# A nanobody against acyl carrier protein

The surface this nanobody covers is mostly helical, mixing hydrophobic side chains with acidic ones and taking in the N-terminus and a short loop. It belongs to an acyl carrier protein from Gammaproteobacteria.

Target: MTSIQNQIEELLGTFWDEREIAIASDPTSINDLGAPMDSLTACEAMIDIDVIVGKKVPVEVVIRNGGYESRDQFIQQVTEGVLTYLGKGNE

Starting nanobody: QVQLVESGGGLVRPGGSLRLSCAASGSTSGISAMGWYRQAPGKQRELVARILRRGLIIYADSVKGRFTISRDNAKNAVYLQMNSLKPEDTAVYYCNAINALLGLEEYWGQGTQVTVSS

Predicted starting complex, target first:
Amino acid sequence: MTSIQNQIEELLGTFWDEREIAIASDPTSINDLGAPMDSLTACEAMIDIDVIVGKKVPVEVVIRNGGYESRDQFIQQVTEGVLTYLGKGNE
Amino acid sequence: QVQLVESGGGLVRPGGSLRLSCAASGSTSGISAMGWYRQAPGKQRELVARILRRGLIIYADSVKGRFTISRDNAKNAVYLQMNSLKPEDTAVYYCNAINALLGLEEYWGQGTQVTVSS
């Protein structure tokens, strides 16, 4: 069974890549702050994260205000936030 | 309320194939994941395969390369293609669905028997 961390990271990468395609198809969909992944959009990933981890993870604990500027930042920071909430890691 | 109905189980020889189907009906709009679990006599139910609404697929290590999960969103159905079946795959297979919008509410089918024997 793929680890919980790997499942989270793979889901977030897919989510980012889908957003990147959406921006390329309709550039007006980028938020007013210029961030590729705004916080409201990022909260949708938590629906899938909850399935992966088997419990509700509060979005306000994990999702940063202002959104995310890069794929690596999104994946790293959200994964770290989820694992920290679950009590599983220092990362 | 969601109802799940499995089909496609049966008796097959080792090395054979079966295809399981699961159709969801009822309040299906919030389903976030669907998948298959199995339970052999005297054992705990274990995850076999799951597909999330965004396409992430998870397999148990014991079935990787032999089983393929797929989904038809228009029909709210999920399928499990089981190839190269082994006697240890013998179990009741259950369809499972999760609605993450309703607090991770889970739904289960009644199960379909798969028997792999000479």

Numbering is sequential along each chain, not by an antibody scheme. All structures and binding changes here are computed from modelled interfaces, not measured. Each round mutates the baseline, the best nanobody so far.

## The flanks of CDR2 and CDR3

Problem 1. Binder Tyr59 in CDR2 grazes target Met1, while Leu104 in CDR3 rests on target Asp50, Val51, Gly54 and Lys55. Predict how proline in place of Tyr59, with asparagine in place of Leu104, affects engagement.

Solution. Probably weaker engagement. The model finds no reliable pose. Proline may distort the backbone, or asparagine may offer too little nonpolar surface.

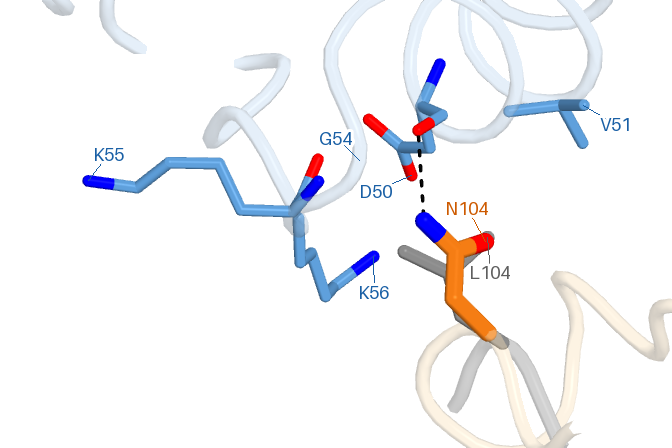
Asparagine in place of Leu104 beside target Asp50, Val51 and Gly54 to Lys56, with the old side chain gray, the new one orange and the target blue. In every panel, a dashed line is a polar contact in that particular model; some don't hold up in repeat predictions, and the text doesn't count them.

Problem 2. Binder Arg53 in CDR2 lies against target Asp48 and forms a salt bridge with it. Which way does binding move with histidine in place of Arg53 and tyrosine in place of Leu104?

Solution. No clear directional change is predicted, and the baseline stays. His53 meets target Ile47 and makes a backbone hydrogen bond to Asp48. Tyr104 keeps leucine's partners except Val51, which binder Ala33 and Arg50 now cover, perhaps in compensation.

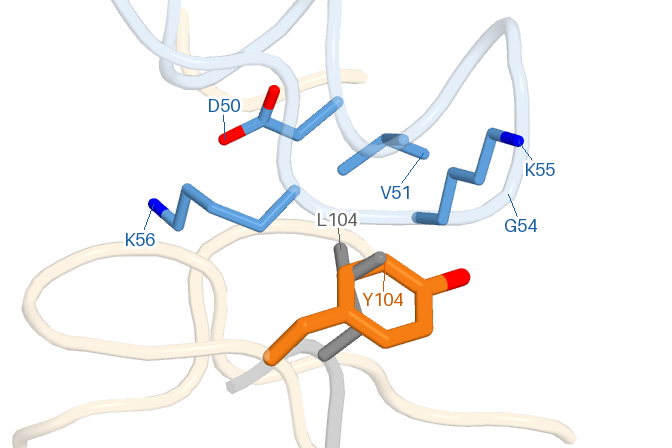
Tyrosine in place of Leu104 near target Asp50, Val51 and Gly54 to Lys56.

## CDR1

Problem 3. Binder Met34 has no steady target contact. In your opinion, does arginine in place of Met34 push affinity up or down?

Solution. Neither, the model suggests, and it is not kept. Arg34 also stays clear of the target, which probably explains the indifference.

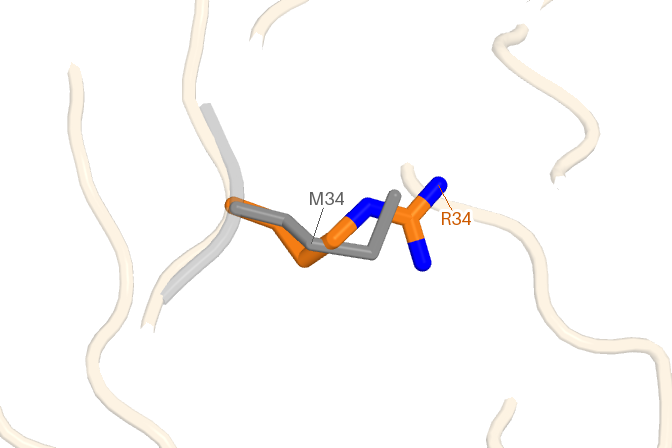
Arginine in place of Met34, with no target residue close enough to draw.

Problem 4. Binder Ser32 just brushes target Ile47 and Val51. Would isoleucine in place of Ser32 improve our hit?

Solution. No, a large setback is predicted, with no dependable pose. Although those target residues are hydrophobic, there may be too little room for a bulky, branched side chain.

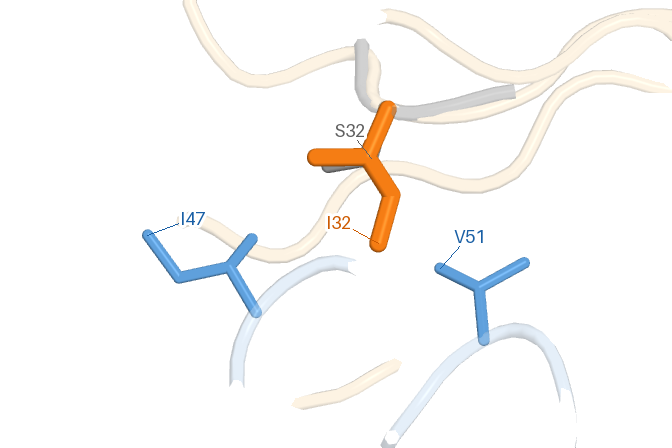
Isoleucine in place of Ser32, laid onto the baseline's pose beside target Ile47 and Val51.

## CDR3 over target Ile47

Problem 5. Binder Leu101 sits against target Ile47. What's the binding verdict on phenylalanine in place of Leu101?

Solution. Favorable: stronger binding is predicted, and Phe101 joins the baseline. The partner is still Ile47, but the broad ring plausibly buries more of it.

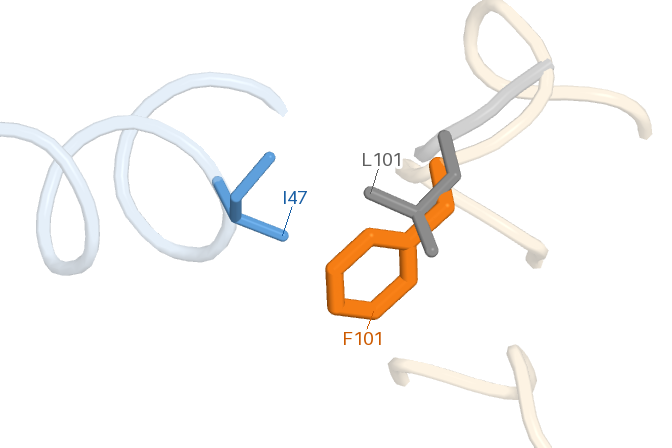
Phenylalanine in place of Leu101 beside target Ile47.

Problem 6. Binder Phe101 covers target Ile47, and Leu104 covers Asp50, Val51, Gly54 and Lys55. Assess whether leucine in place of Phe101, with isoleucine in place of Leu104, damages binding.

Solution. It does; predicted binding suffers. Leu101 still reaches target Ile47, but Ile104 misses Val51, and binder Arg54 loses its salt bridge to Asp48. Undoing the previous gain could account for the decline, so isoleucine's share is uncertain.

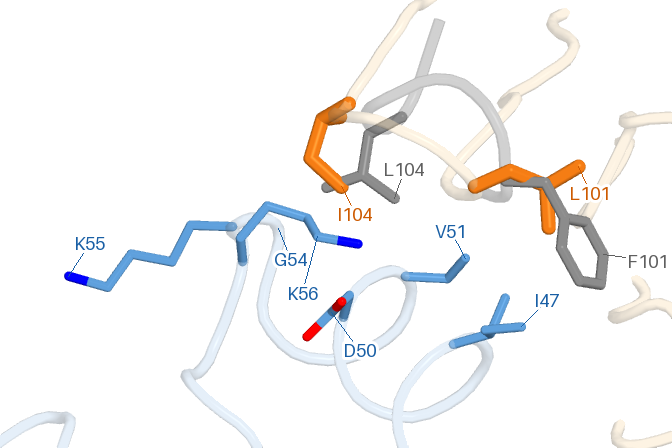
Isoleucine in place of Leu104 and leucine in place of Phe101, with target Ile47, Asp50, Val51 and Gly54 to Lys56.

Problem 7. Starting from those same baseline contacts, predict the consequence of isoleucine in place of Phe101 and histidine in place of Leu104.

Solution. Probably much weaker engagement, and the pose becomes uncertain. Losing the ring at 101 and adding polarity at 104 could each contribute.

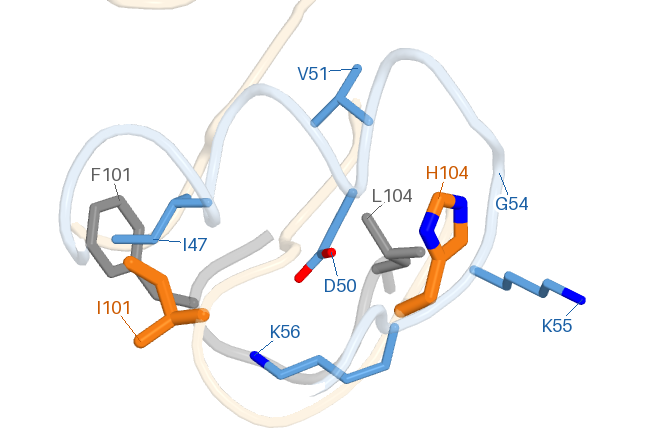
Histidine in place of Leu104 and isoleucine in place of Phe101, with target Ile47, Asp50, Val51 and Gly54 to Lys56.

Problem 8. For aspartate in place of Phe101, the binder's cover for target Ile47, indicate the direction of any change.

Solution. Steeply downward in the prediction, with no credible pose. A carboxylate is costly to bury against isoleucine, and nearby target acids may repel it.

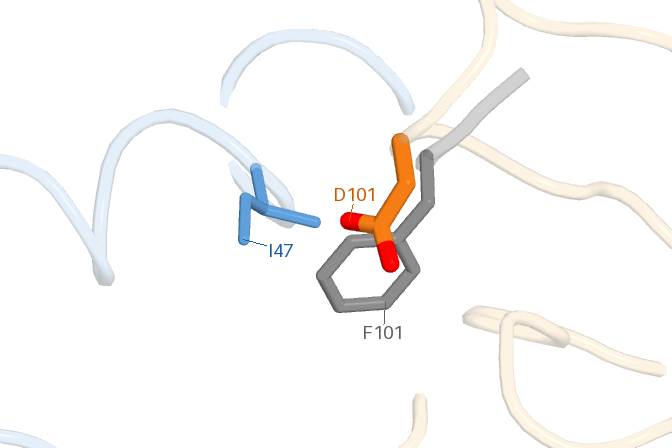
Aspartate in place of Phe101 near target Ile47.

## CDR2 and CDR3 across the helices

Problem 9. Binder Arg54 in CDR2 contacts target Leu11, Phe15 and Asp48, with salt bridges to Glu18 and Asp48. Does serine in place of Arg54 push affinity up or down?

Solution. Neither direction, by the model's estimate, so arginine stays. Ser54 hydrogen-bonds to target Asp48, and binder Ala33 and Arg50 settle onto Val51. Arginine's salt bridges apparently bring little net benefit.

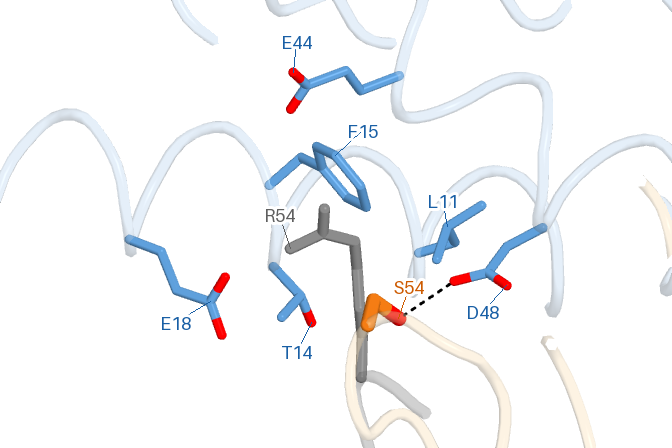
Serine in place of Arg54 amid target Leu11, Phe15, Glu18 and Asp48.

Problem 10. Binder Leu56 in CDR2 touches target Gln7, Glu10 and Ile52. Would swapping to phenylalanine in place of Leu56 improve our hit?

Solution. No, it is a predicted setback. Phe56 lies on target Glu10, Leu11 and Thr14, leaving Gln7 and Ile52, while binder Arg54 loses its packing on Leu11 and Asp48. The ring may crowd its neighbor.

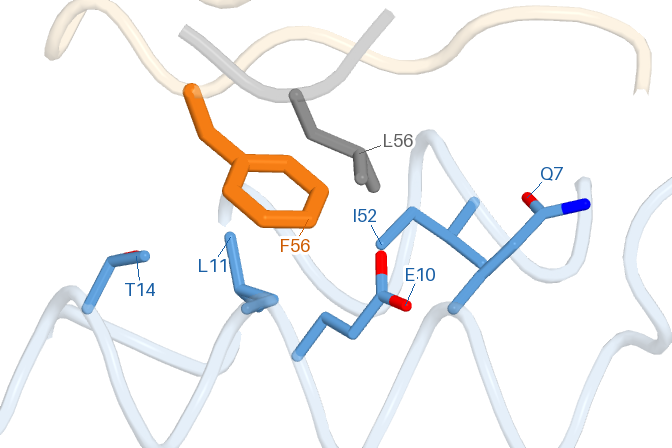
Phenylalanine in place of Leu56 near target Gln7, Glu10, Leu11, Thr14 and Ile52.

Problem 11. Binder Ile58 in CDR2 nestles against target Met1 and Gln7, and Leu104 spans Asp50, Val51, Gly54 and Lys55. What's the verdict on glutamine in place of Ile58 with proline in place of Leu104?

Solution. Strongly unfavorable for predicted binding; the model cannot place the nanobody with confidence. Glutamine gives up hydrophobic surface and proline constrains CDR3, so either could be responsible.

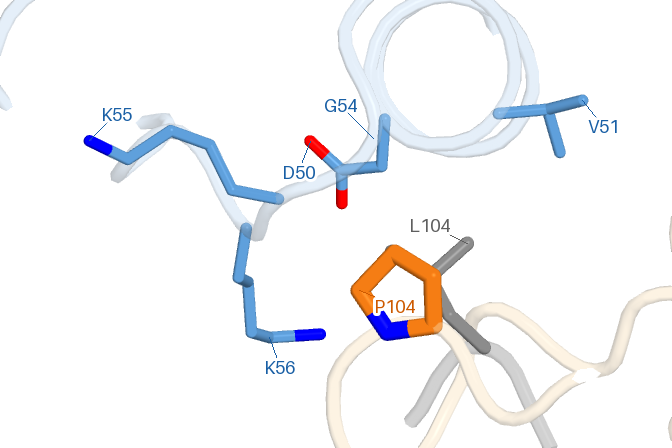
Proline in place of Leu104 near target Asp50, Val51 and Gly54 to Lys56.

Problem 12. Binder Leu52 in CDR2 lies on target Val51 and Ile52, and Leu104 shares Val51. Assess whether phenylalanine in place of Leu52, with isoleucine in place of Leu104, damages binding.

Solution. It does, severely, in the model. Phe52 adds a contact with target Asp48, but Ile104 lets go of Val51 and Gly54, and binder Arg53 loses its salt bridge. The ring may be too large for this central site, though its effect is not isolated.

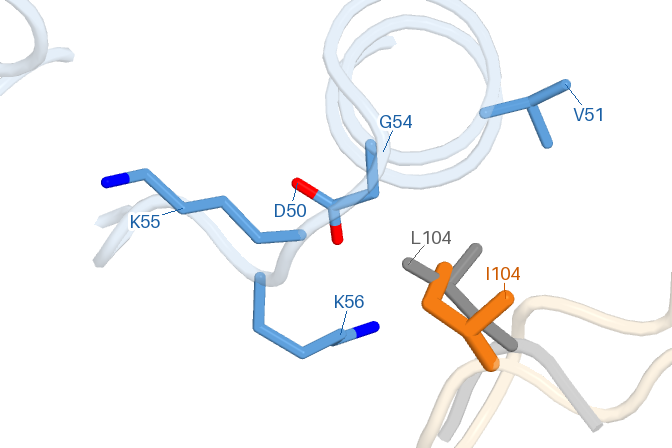
Isoleucine in place of Leu104 near target Asp50, Val51 and Gly54 to Lys56.

Problem 13. Binder Arg50 in CDR2 skims target Val51, and Arg53 pairs with Asp48. Predict the consequence of valine in place of Arg50 and histidine in place of Arg53.

Solution. Probably far weaker engagement. Val50 makes no steady contact, while His53 repeats its round 2 contacts with target Ile47 and Asp48. Because histidine was tolerated there, suspicion falls on shortening Arg50, but the backgrounds differ.

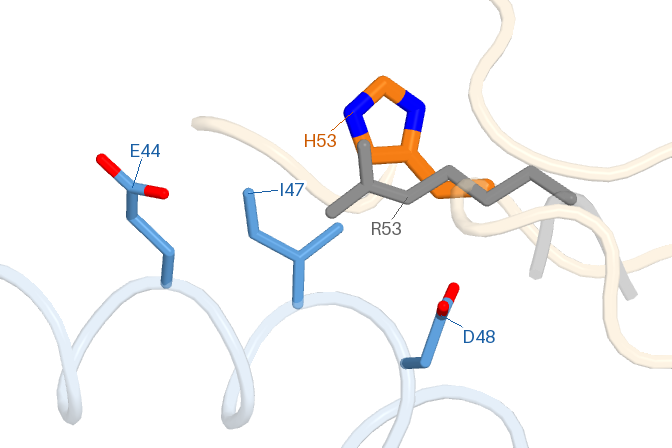
Histidine in place of Arg53 near target Glu44, Ile47 and Asp48.

Problem 14. Binder Tyr59 lightly touches target Met1, and Ala100 in CDR3 abuts Ile47. Indicate the direction of any change with leucine in place of Tyr59 and glutamine in place of Ala100.

Solution. Sharply downward, the model predicts, and no convincing pose emerges. Glutamine may not fit alanine's space, or Tyr59 may support the shape of CDR2.

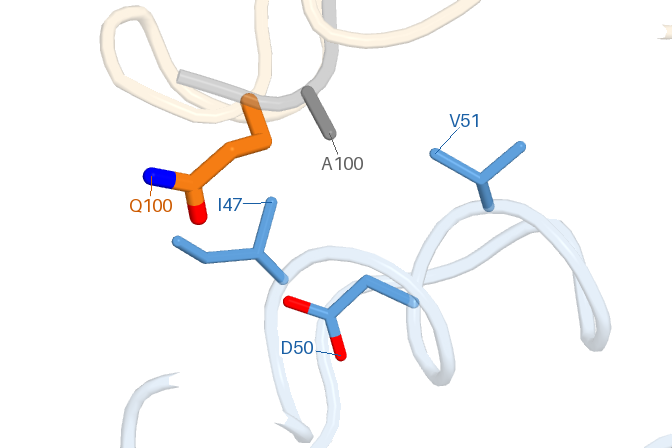
Glutamine in place of Ala100 near target Ile47, Asp50 and Val51.

Problem 15. Binder Arg54 lies on target Leu11 and Phe15 and pairs with Glu18 and Asp48; Leu102 in CDR3 has no steady partner. Do glutamate in place of Arg54 and isoleucine in place of Leu102 push affinity up or down?

Solution. Up, in the prediction, and both enter the baseline. Glu54 keeps target Leu11 and Phe15, forms a salt bridge with Arg19 and makes a backbone hydrogen bond to Asp48. Ile102 has no steady contact. Pairing with a basic residue amid the acids may be what helps.

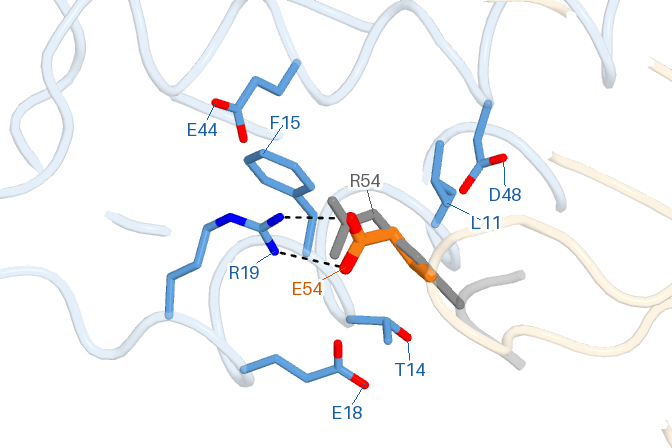
Glutamate in place of Arg54 amid target Leu11, Phe15, Glu18, Arg19 and Asp48.

Problem 16. Binder Glu54 now touches target Leu11, Phe15, Arg19 and Asp48. Would arginine in place of Glu54 improve our hit?

Solution. No, the model predicts a setback. Arg54 regains target Glu18 but gives up Arg19 and Leu11, and binder Ala33 and Leu104 lose Val51. Since Ile102 stays, this isolates glutamate's advantage, which may involve the seating of the whole nanobody.

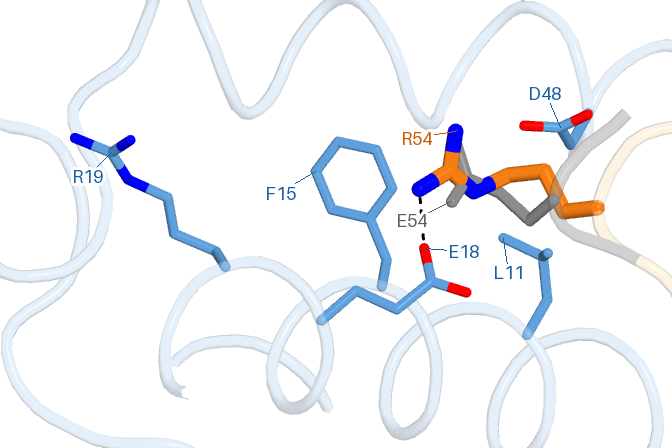
Arginine in place of Glu54 near target Leu11, Phe15, Glu18, Arg19 and Asp48.

## CDR1 and the patch around target Val51

Problem 17. Neither Thr28 nor Met34 in the binder's CDR1 steadily touches the target. What's the verdict on valine in place of Thr28 with arginine in place of Met34?

Solution. Favorable: predicted binding is stronger, and both are carried forward. Neither reaches the target, so contacts do not explain the gain. Arg34 alone was neutral on an earlier baseline, which hints at Val28 without isolating it.

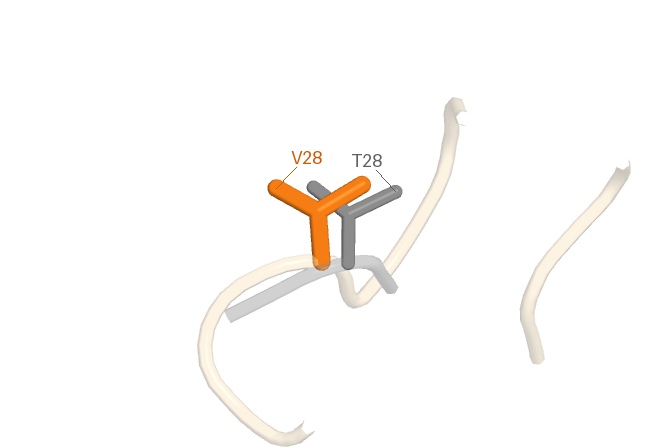
Valine in place of Thr28, with no target residue close enough to draw.

Problem 18. Binder Leu52 now contacts target Leu11, Asp48, Val51 and Ile52, while Leu104 holds Asp50, Val51, Gly54 and Lys55. Assess whether isoleucine in place of Leu52, with valine in place of Leu104, damages binding.

Solution. It does; modelled binding suffers greatly, and no trustworthy pose remains. Both replacements branch next to the backbone and may lack leucine's fit, although they cannot be judged separately.

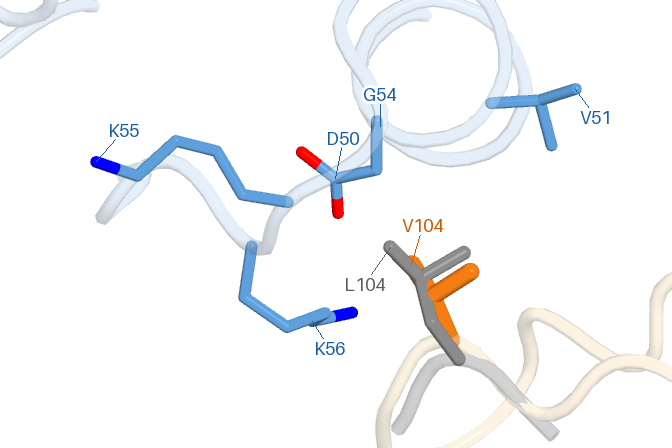
Valine in place of Leu104, laid onto the baseline's pose near target Asp50, Val51 and Gly54 to Lys56.

## The whole interface

The best design comes from round 17 and carries Val28, Arg34, Glu54, Phe101 and Ile102. It has a confidently modelled interface and is predicted to bind far better than the start.

Final nanobody: QVQLVESGGGLVRPGGSLRLSCAASGSVSGISARGWYRQAPGKQRELVARILREGLIIYADSVKGRFTISRDNAKNAVYLQMNSLKPEDTAVYYCNAINAFIGLEEYWGQGTQVTVSS

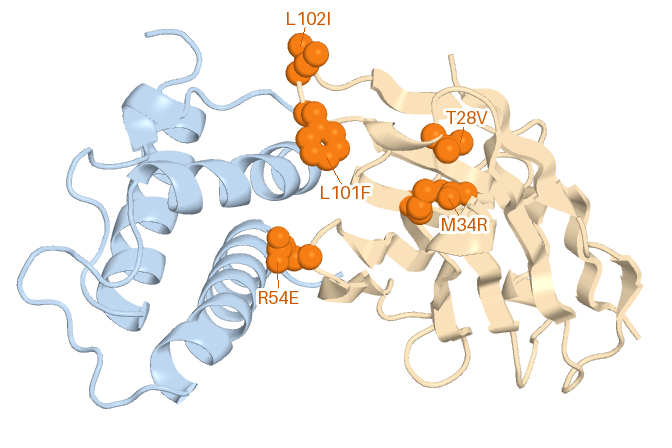
The final complex, with the target pale blue, the binder pale orange and the changed side chains as orange spheres.

The predictions favor hydrophobic cover for the target's exposed nonpolar residues. Binder Leu52 sits centrally on target Leu11, Val51 and Ile52, with binder Ala33, Arg50, Ile98 and Leu104 also meeting Val51. Target Ile47 prefers phenylalanine at binder position 101, beside the small Ala100. Leucine suits binder position 56 better than phenylalanine, and binder Leu47 and Ile58 cover target Met1.

Among polar contacts, the model favors glutamate over arginine at binder position 54, where it reaches target Arg19 despite the nearby Glu18 and Asp48. Backbone hydrogen bonds link binder positions 53 and 54 to target Asp48, and 100 and 102 to target Lys56.

The predictions argue against a bulky branched residue at binder position 32, an acid at 101, and adding positive charge simply because the target is acidic. Leu52, Leu104, Arg50, Ile58, Tyr59 and Ala100 in the binder look safest left alone, though each was changed only alongside another mutation, and tyrosine at 104 was tolerated.